The target is the TipAS antibiotic-recognition domain-containing protein from Eubacteriales.

Target sequence: MYEKLVEDLSRDCSSKEIQSIVEEIDNEMKRSNDFYKIDNGERYFDYMSELYLQDSNYIKVTDKNYGNGASKFIGEAFKIYFDNNNC

Starting minibinder sequence: MSREEKIINKMVEVIRDEVKKGSKFKERYKKMKKQPPKSAEEAFEAFLGVVMKDDNPTLIGLLPQFAGKKAQKVYKKLEKKLDKLLS

Folding the sequences together gives this model.
Amino acid sequence: MYEKLVEDLSRDCSSKEIQSIVEEIDNEMKRSNDFYKIDNGERYFDYMSELYLQDSNYIKVTDKNYGNGASKFIGEAFKIYFDNNNC
Amino acid sequence: MSREEKIINKMVEVIRDEVKKGSKFKERYKKMKKQPPKSAEEAFEAFLGVVMKDDNPTLIGLLPQFAGKKAQKVYKKLEKKLDKLLS
Repeated sequence: MYEKLVEDLSRDCSSKEIQSIVEEIDNEMKRSNDFYKIDNGERYFDYMSELYLQDSNYIKVTDKNYGNGASKFIGEAFKIYFDNNNC
Repeated sequence: MSREEKIINKMVEVIRDEVKKGSKFKERYKKMKKQPPKSAEEAFEAFLGVVMKDDNPTLIGLLPQFAGKKAQKVYKKLEKKLDKLLS
């Protein structure tokens, strides 16, 4: 799922294509969280966006794993998704 | 039980179940352990890479519950449990 999200970093984070991939991640996580009785909270994607945008450990590891700029792309896509679902 | 311990125990539960289902998490974790980290930060970054490589939204979702230096301390507690689980 994350590999699909970062496959082409030139894509628009706000596009229906990118936001649909984030929704797939959200839906997969919600099913698993229900099974395990995990509550990530309503601001989960806001918290994740901040980690991918600002946390040096997340940026370093994510960019090493998926390529330079991947962490920023993920963080921006998550922030847009959060804003669209919490307005 | 503290919120921290509850989350650690959930991570252990999820990892155990994924390994039973055939996840390569165990293999990646053991490979990581062969390379001793130079610091608590490096240990956490190495573990973060293992979690991201497994591409499990539930595990990736639980890590944001811990940030900064607290994340490094929480990983040290989780590591002890994982070493026993995956030995």

All structures and binding effects described here are predictions, as none of these binders has been made or tested.

The first variant carries Lys10→Tyr in binder helix 1, where the lysine hydrogen-bonds to the backbone of target Tyr36 and rests against Ile38. It underperforms the starting design in silico. The tyrosine bonds to the target's Ser32 backbone and touches Ser32, Tyr36 and Ile38, but binder Val14 and Asp17 lose their hold on Tyr36. The rigid ring may displace interactions that a flexible lysine leaves intact.

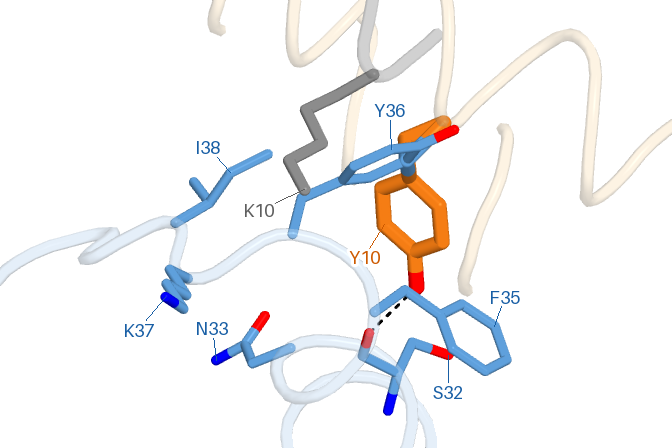
Lys10→Tyr near target Ser32, Tyr36 and Ile38, with the old side chain gray, the new one orange and target residues blue. Throughout, dashed lines are the polar contacts of just the one model drawn; the description keeps to bonds found in a majority of the models.

Lys53→Thr/Leu62→Glu replaces a helix 3 lysine that grazes target Asn65 and a helix 4 leucine that lies against target Ile38. The modelled interface deteriorates sharply. Thr53 gains a hydrogen bond to Asn65, while Glu62 leaves Ile38 and only brushes the target's Asn33 and Asn40. Trading a hydrophobic contact for a poorly partnered charge is a plausible cause, although the changes are not separated.

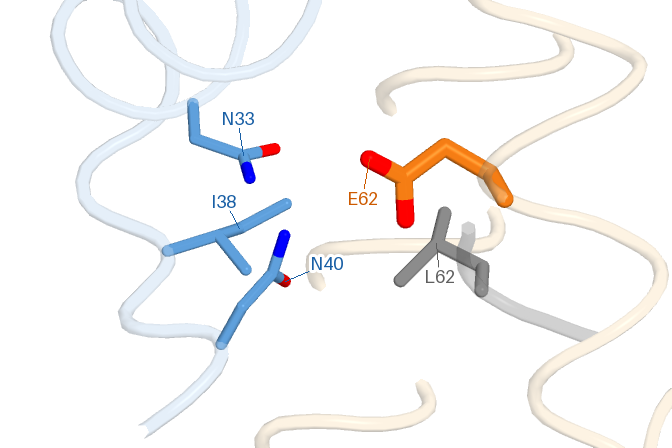
Leu62→Glu with target Asn33, Ile38 and Asn40.

In helix 3, Phe44→Ser/Met52→Ile alters a ring that touches target Asn57 and a methionine that reaches target Tyr58, Val61 and Thr62. The pair is predicted to weaken binding. Ser44 makes no lasting contact, and Ile52 keeps Val61 but exchanges Tyr58 and Thr62 for the target's Asn65 and Tyr66. Binder Glu41 and Glu45 also stop hydrogen-bonding to Asn57. Either shorter side chain could leave this helix less well seated.

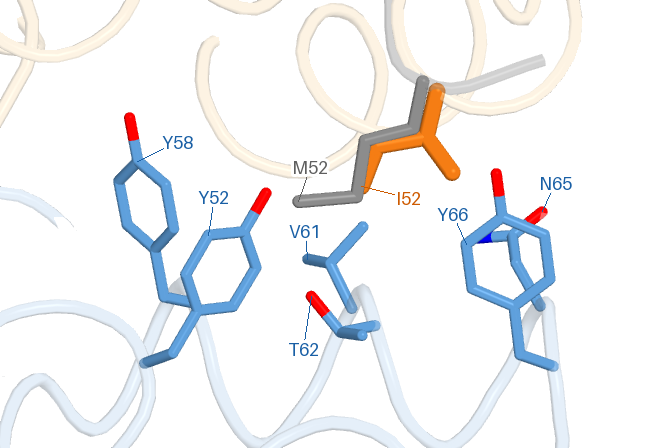
Met52→Ile among target Tyr58, Val61, Thr62, Asn65 and Tyr66.

Glu45→Trp/Pro57→Gly involves helices 3 and 4. The glutamate hydrogen-bonds to target Asn57, forms a salt bridge with Lys60 and touches Val61, while the proline sits against target Glu28 and Met29. This variant underperforms by a wide margin in silico. It cannot be placed reliably on the target, so its contacts are unknown. Tryptophan cannot form the salt bridge and glycine may loosen the start of helix 4, but either explanation is conjecture.

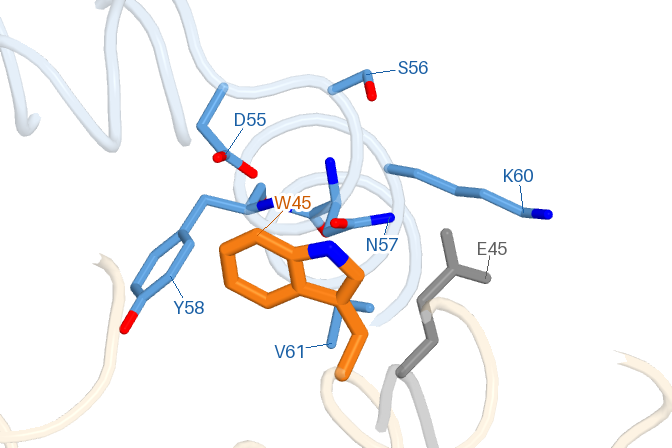
Glu45→Trp, laid onto the earlier design's pose, near target Asn57, Lys60 and Val61.

Asp55→Met changes a binder loop residue that hydrogen-bonds to the backbone of target Met1. Predicted binding is essentially unchanged, and the starting design remains the running best. The methionine lies against the target's Tyr2, Glu3 and Tyr66, and binder Met52 picks up target Tyr52. The added packing may simply offset the lost hydrogen bond.

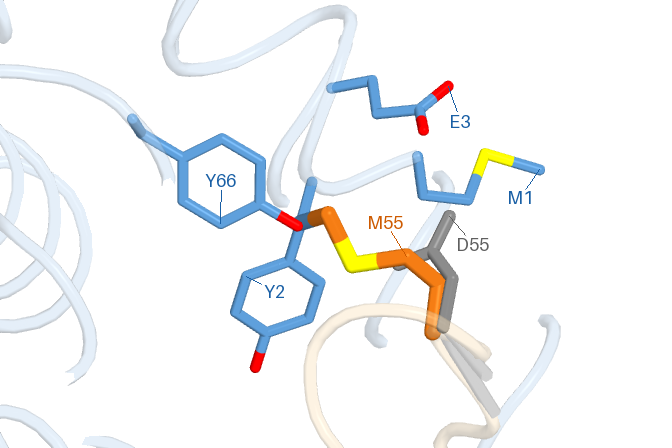
Asp55→Met with target Met1, Tyr2, Glu3 and Tyr66.

Glu45→Asp/Pro57→Asn revisits the glutamate paired with target Asn57 and Lys60 and the proline beside target Glu28 and Met29. The modelled interface deteriorates. Asp45 preserves the hydrogen bond and salt bridge but no longer packs with Lys60, and the binder's new Asn57 bonds to Glu28 while still touching Met29. With so much retained, the contacts explain little; the shorter acid or the loss of proline's rigidity may be responsible.

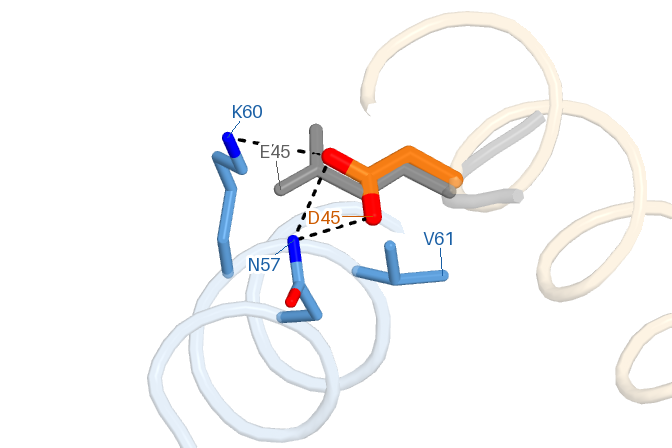
Glu45→Asp with target Asn57, Lys60 and Val61.

Pro64→Ser removes a helix 4 proline that rests against target Met48 and Leu51. The change is predicted to strengthen binding greatly, and the variant becomes the running best. Ser64 keeps the Met48 contact and hydrogen-bonds through its backbone to target Tyr47, while binder Pro57 now reaches target Ile25. Proline lacks an amide hydrogen and constrains the backbone, so a small residue without its ring probably lets helix 4 settle better against the target.

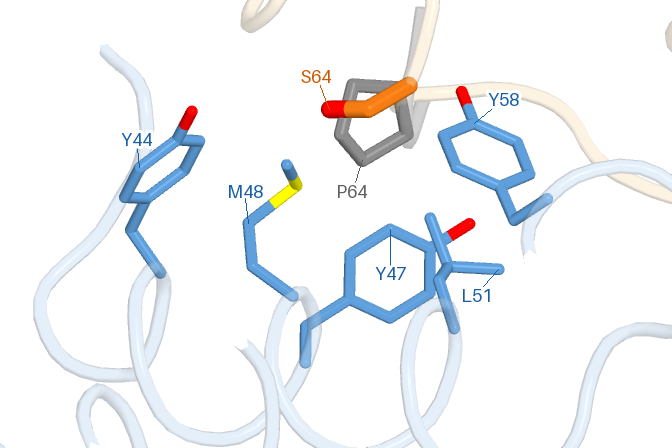
Pro64→Ser with target Tyr44, Tyr47, Met48, Leu51 and Tyr58.

On this Ser64 background, Phe66→Leu/Ala67→Leu alters the loop after helix 4. The phenylalanine skims target Tyr47, and the alanine lies at the edge of target Tyr47, Leu51 and Asp55. Here the modelled interface deteriorates markedly. Leu67 meets Leu51, but Leu66 has no persistent partner, and binder Glu41 and Glu45 lose their hydrogen bonds to target Asn57. Extra bulk at 67 or loss of the ring at 66 may shift how the binder sits.

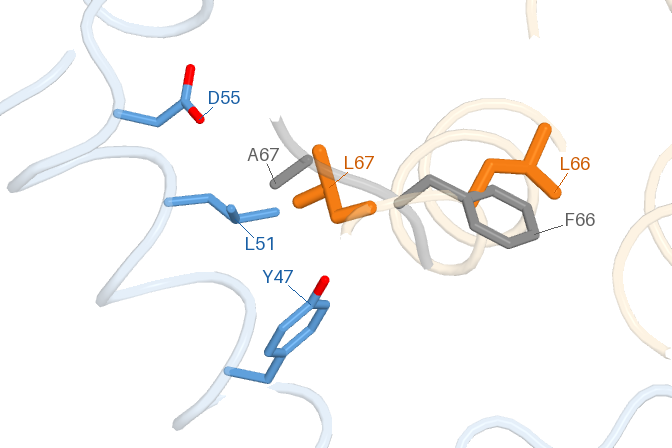
Phe66→Leu/Ala67→Leu near target Tyr47, Leu51 and Asp55.

Lys76→Ala shortens a helix 5 residue that has no regular contact with the target. The variant performs about as well as the running best in silico and is not kept. The alanine likewise stays clear of the target, as expected for a position outside the interface.

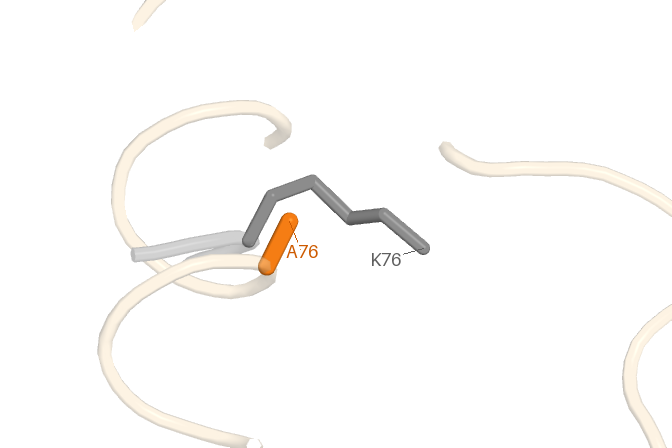
Lys76→Ala, with no target residue close enough to be drawn.

Thr58→Asn exchanges a helix 4 residue that both touches and hydrogen-bonds to target Ser32. Binding is predicted to weaken. Asparagine makes the same interactions, so the contacts do not account for the difference. Threonine's compact, branched shape may fit this spot better.

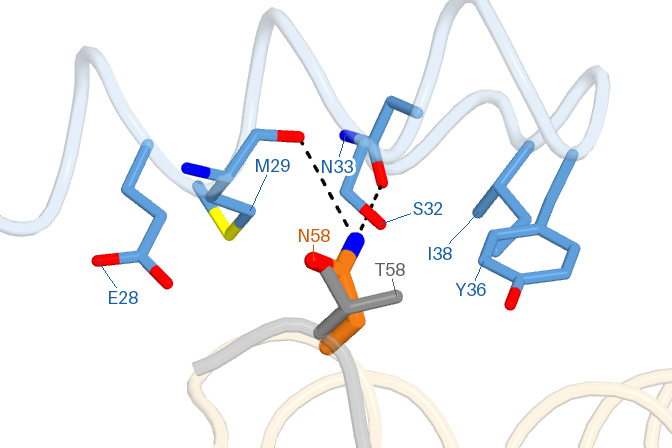
Thr58→Asn with target Met29, Ser32, Asn33 and Tyr36.

Val14→Ile enlarges a helix 1 side chain that leans on target Tyr36. The modelled interface neither improves nor deteriorates appreciably, and the running best keeps its valine. Ile14 touches the same ring. Elsewhere, binder Thr58 gains a hydrogen bond to target Asn33, and the backbone of binder Met52 loses its bond to target Tyr66. Either branched hydrophobic residue seems adequate here.

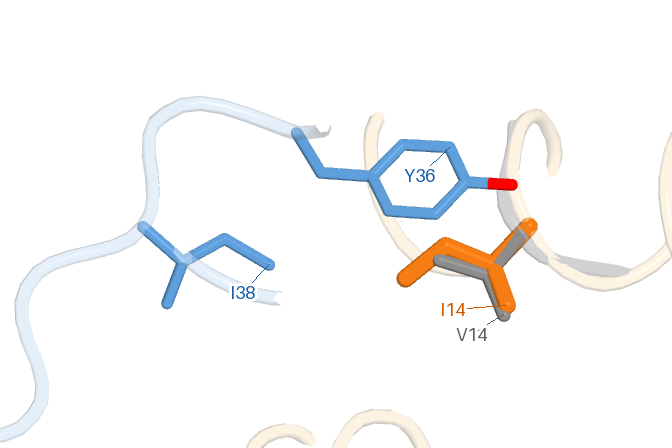
Val14→Ile with target Tyr36 and Ile38.

Leu48→Arg/Thr58→Ser replaces the helix 3 leucine that lies against target Tyr58 and Val61, along with the threonine at target Ser32. The variant underperforms in silico. Arg48 adds hydrogen bonds to the target's Asn57, Thr62 and Tyr58 backbone, and Ser58 bonds to Ser32 and Asn33 without threonine's packing. However, binder Phe44 loses Asn57, and binder Met52 loses Tyr58 and Val61. The new polar bonds apparently do not make up for the lost packing.

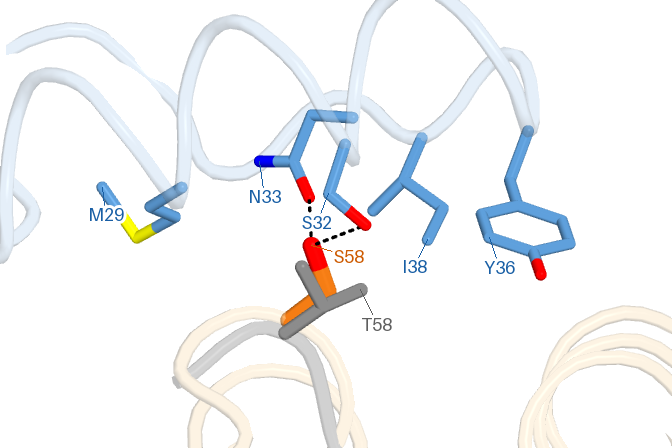
Thr58→Ser with target Met29, Ser32, Asn33 and Tyr36.

Lys53→His/Ile60→His changes the lysine at the fringe of target Asn65 and a helix 4 isoleucine that touches target Tyr2. Weaker binding is predicted. His53 stays peripheral, whereas His60 contacts the target's Tyr2, Tyr52 and Tyr58 and hydrogen-bonds to Tyr52. Nearby, binder Asp55 loses its bond to the Tyr2 backbone, Pro57 leaves target Ile25, and Thr58 no longer packs with target Ser32. Accommodating the ring at 60 may disturb the start of helix 4, though His53 could also contribute.

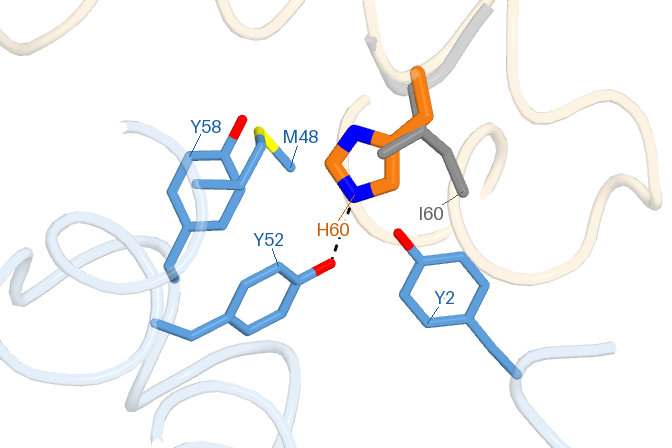
Ile60→His with target Tyr2, Met48, Tyr52 and Tyr58.

Val14→Ile/Ser64→Gly alters the valine beside target Tyr36 and the serine that touches target Met48 and bonds to Tyr47. This variant outperforms the running best in silico and replaces it. Ile14 stays on Tyr36, and Gly64 has only glancing contacts, but the backbones of binder Pro57 and Gly61 now hydrogen-bond to target Tyr44 and Tyr47, respectively. Because Val14→Ile alone is neutral, glycine is the likelier source of the gain. Removing the side chain may let helix 4 approach these tyrosines more closely.

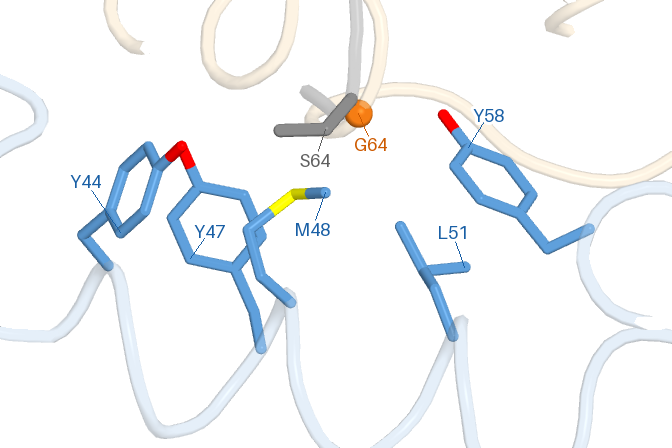
Ser64→Gly with target Tyr44, Tyr47, Met48, Leu51 and Tyr58.

With Ile14 and Gly64 carried forward, Ile14→Asn/Pro57→Asp replaces the isoleucine at target Tyr36 and the proline that now contacts target Ile25, Glu28 and Tyr44. The modelled interface deteriorates. Asn14 still touches Tyr36, but Asp57 abandons Ile25 and Tyr44 for the target's Met1 and Tyr2, and binder Gly61 loses its bond to Tyr47. An acid next to Glu28 may be unfavorable, as may a polar residue against the Tyr36 ring.

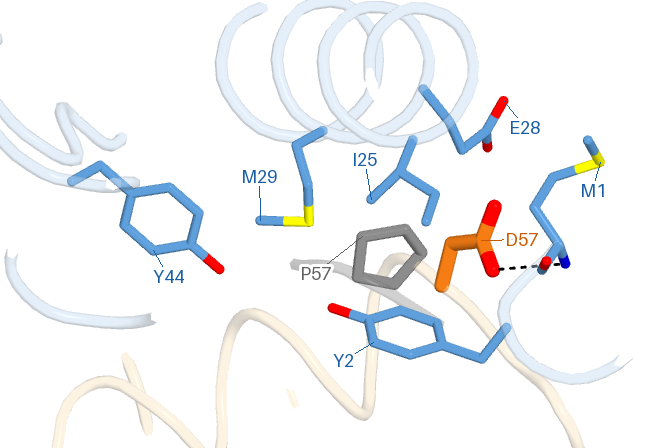
Pro57→Asp with target Met1, Tyr2, Ile25, Glu28 and Tyr44.

Phe44→Tyr/Glu45→Ile changes the ring against target Asn57 and the glutamate that engages target Asn57, Lys60 and Val61. The pair is predicted to weaken binding. Tyr44 only brushes the target's Asn57 and Tyr58, Ile45 retains just a packing contact with Asn57, and binder Glu41 loses its hydrogen bond to that residue. Loss of the salt bridge and surrounding polar network is a likely cause, though the added hydroxyl may also matter.

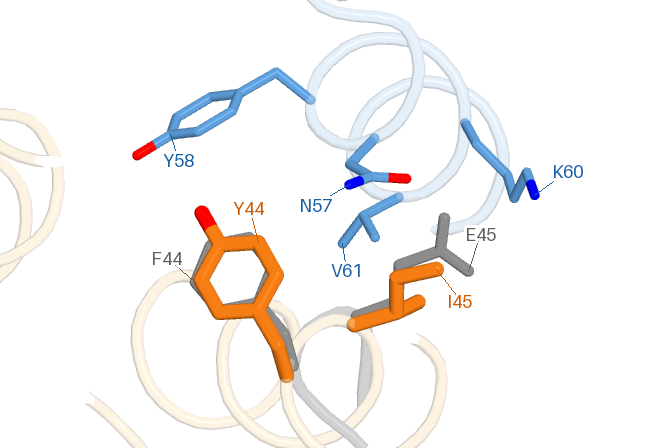
Phe44→Tyr/Glu45→Ile with target Asn57, Tyr58, Lys60 and Val61.

The best design overall differs from the start by Val14→Ile/Pro64→Gly. It far outperforms the starting design in silico, and its interface is modelled with confidence.

Final sequence: MSREEKIINKMVEIIRDEVKKGSKFKERYKKMKKQPPKSAEEAFEAFLGVVMKDDNPTLIGLLGQFAGKKAQKVYKKLEKKLDKLLS

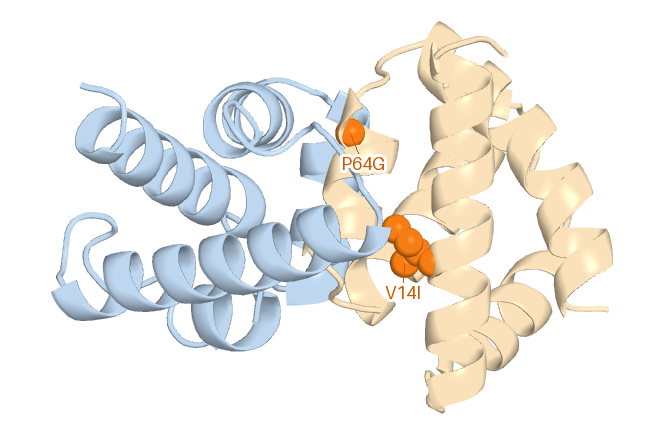
The final complex, with the target pale blue, the binder pale orange and the side chains that differ from the start as orange spheres.

Against this target, the predictions most clearly favor a minimal residue at binder position 64, serine over proline and probably glycine over serine, with the helix 4 backbone bonding to target Tyr44 and Tyr47. Along the same helix, they favor Pro57 against target Ile25 and Glu28, Thr58 at target Ser32 and Asn33, and aliphatic Ile60 and Leu62 against target Tyr2 and Ile38. In helix 3, they favor Glu41, Phe44 and Glu45 around target Asn57, with Glu45 also pairing with Lys60, and hydrophobic Leu48 and Met52 over target Tyr58 and Val61. In helix 1, Lys10, valine or isoleucine at 14, and Asp17 hold target Tyr36. Binder positions 55 and 76 tolerate the replacements tried.

The predictions disfavor tyrosine at binder position 10 and asparagine at 58. Less certainly, because these changes come in pairs, they disfavor charged or polar replacements at 48, 57, 60 and 62, loss of Glu45, and leucines at 66 and 67. Extra hydrogen bonds that come at the expense of existing packing are generally not rewarded in these models.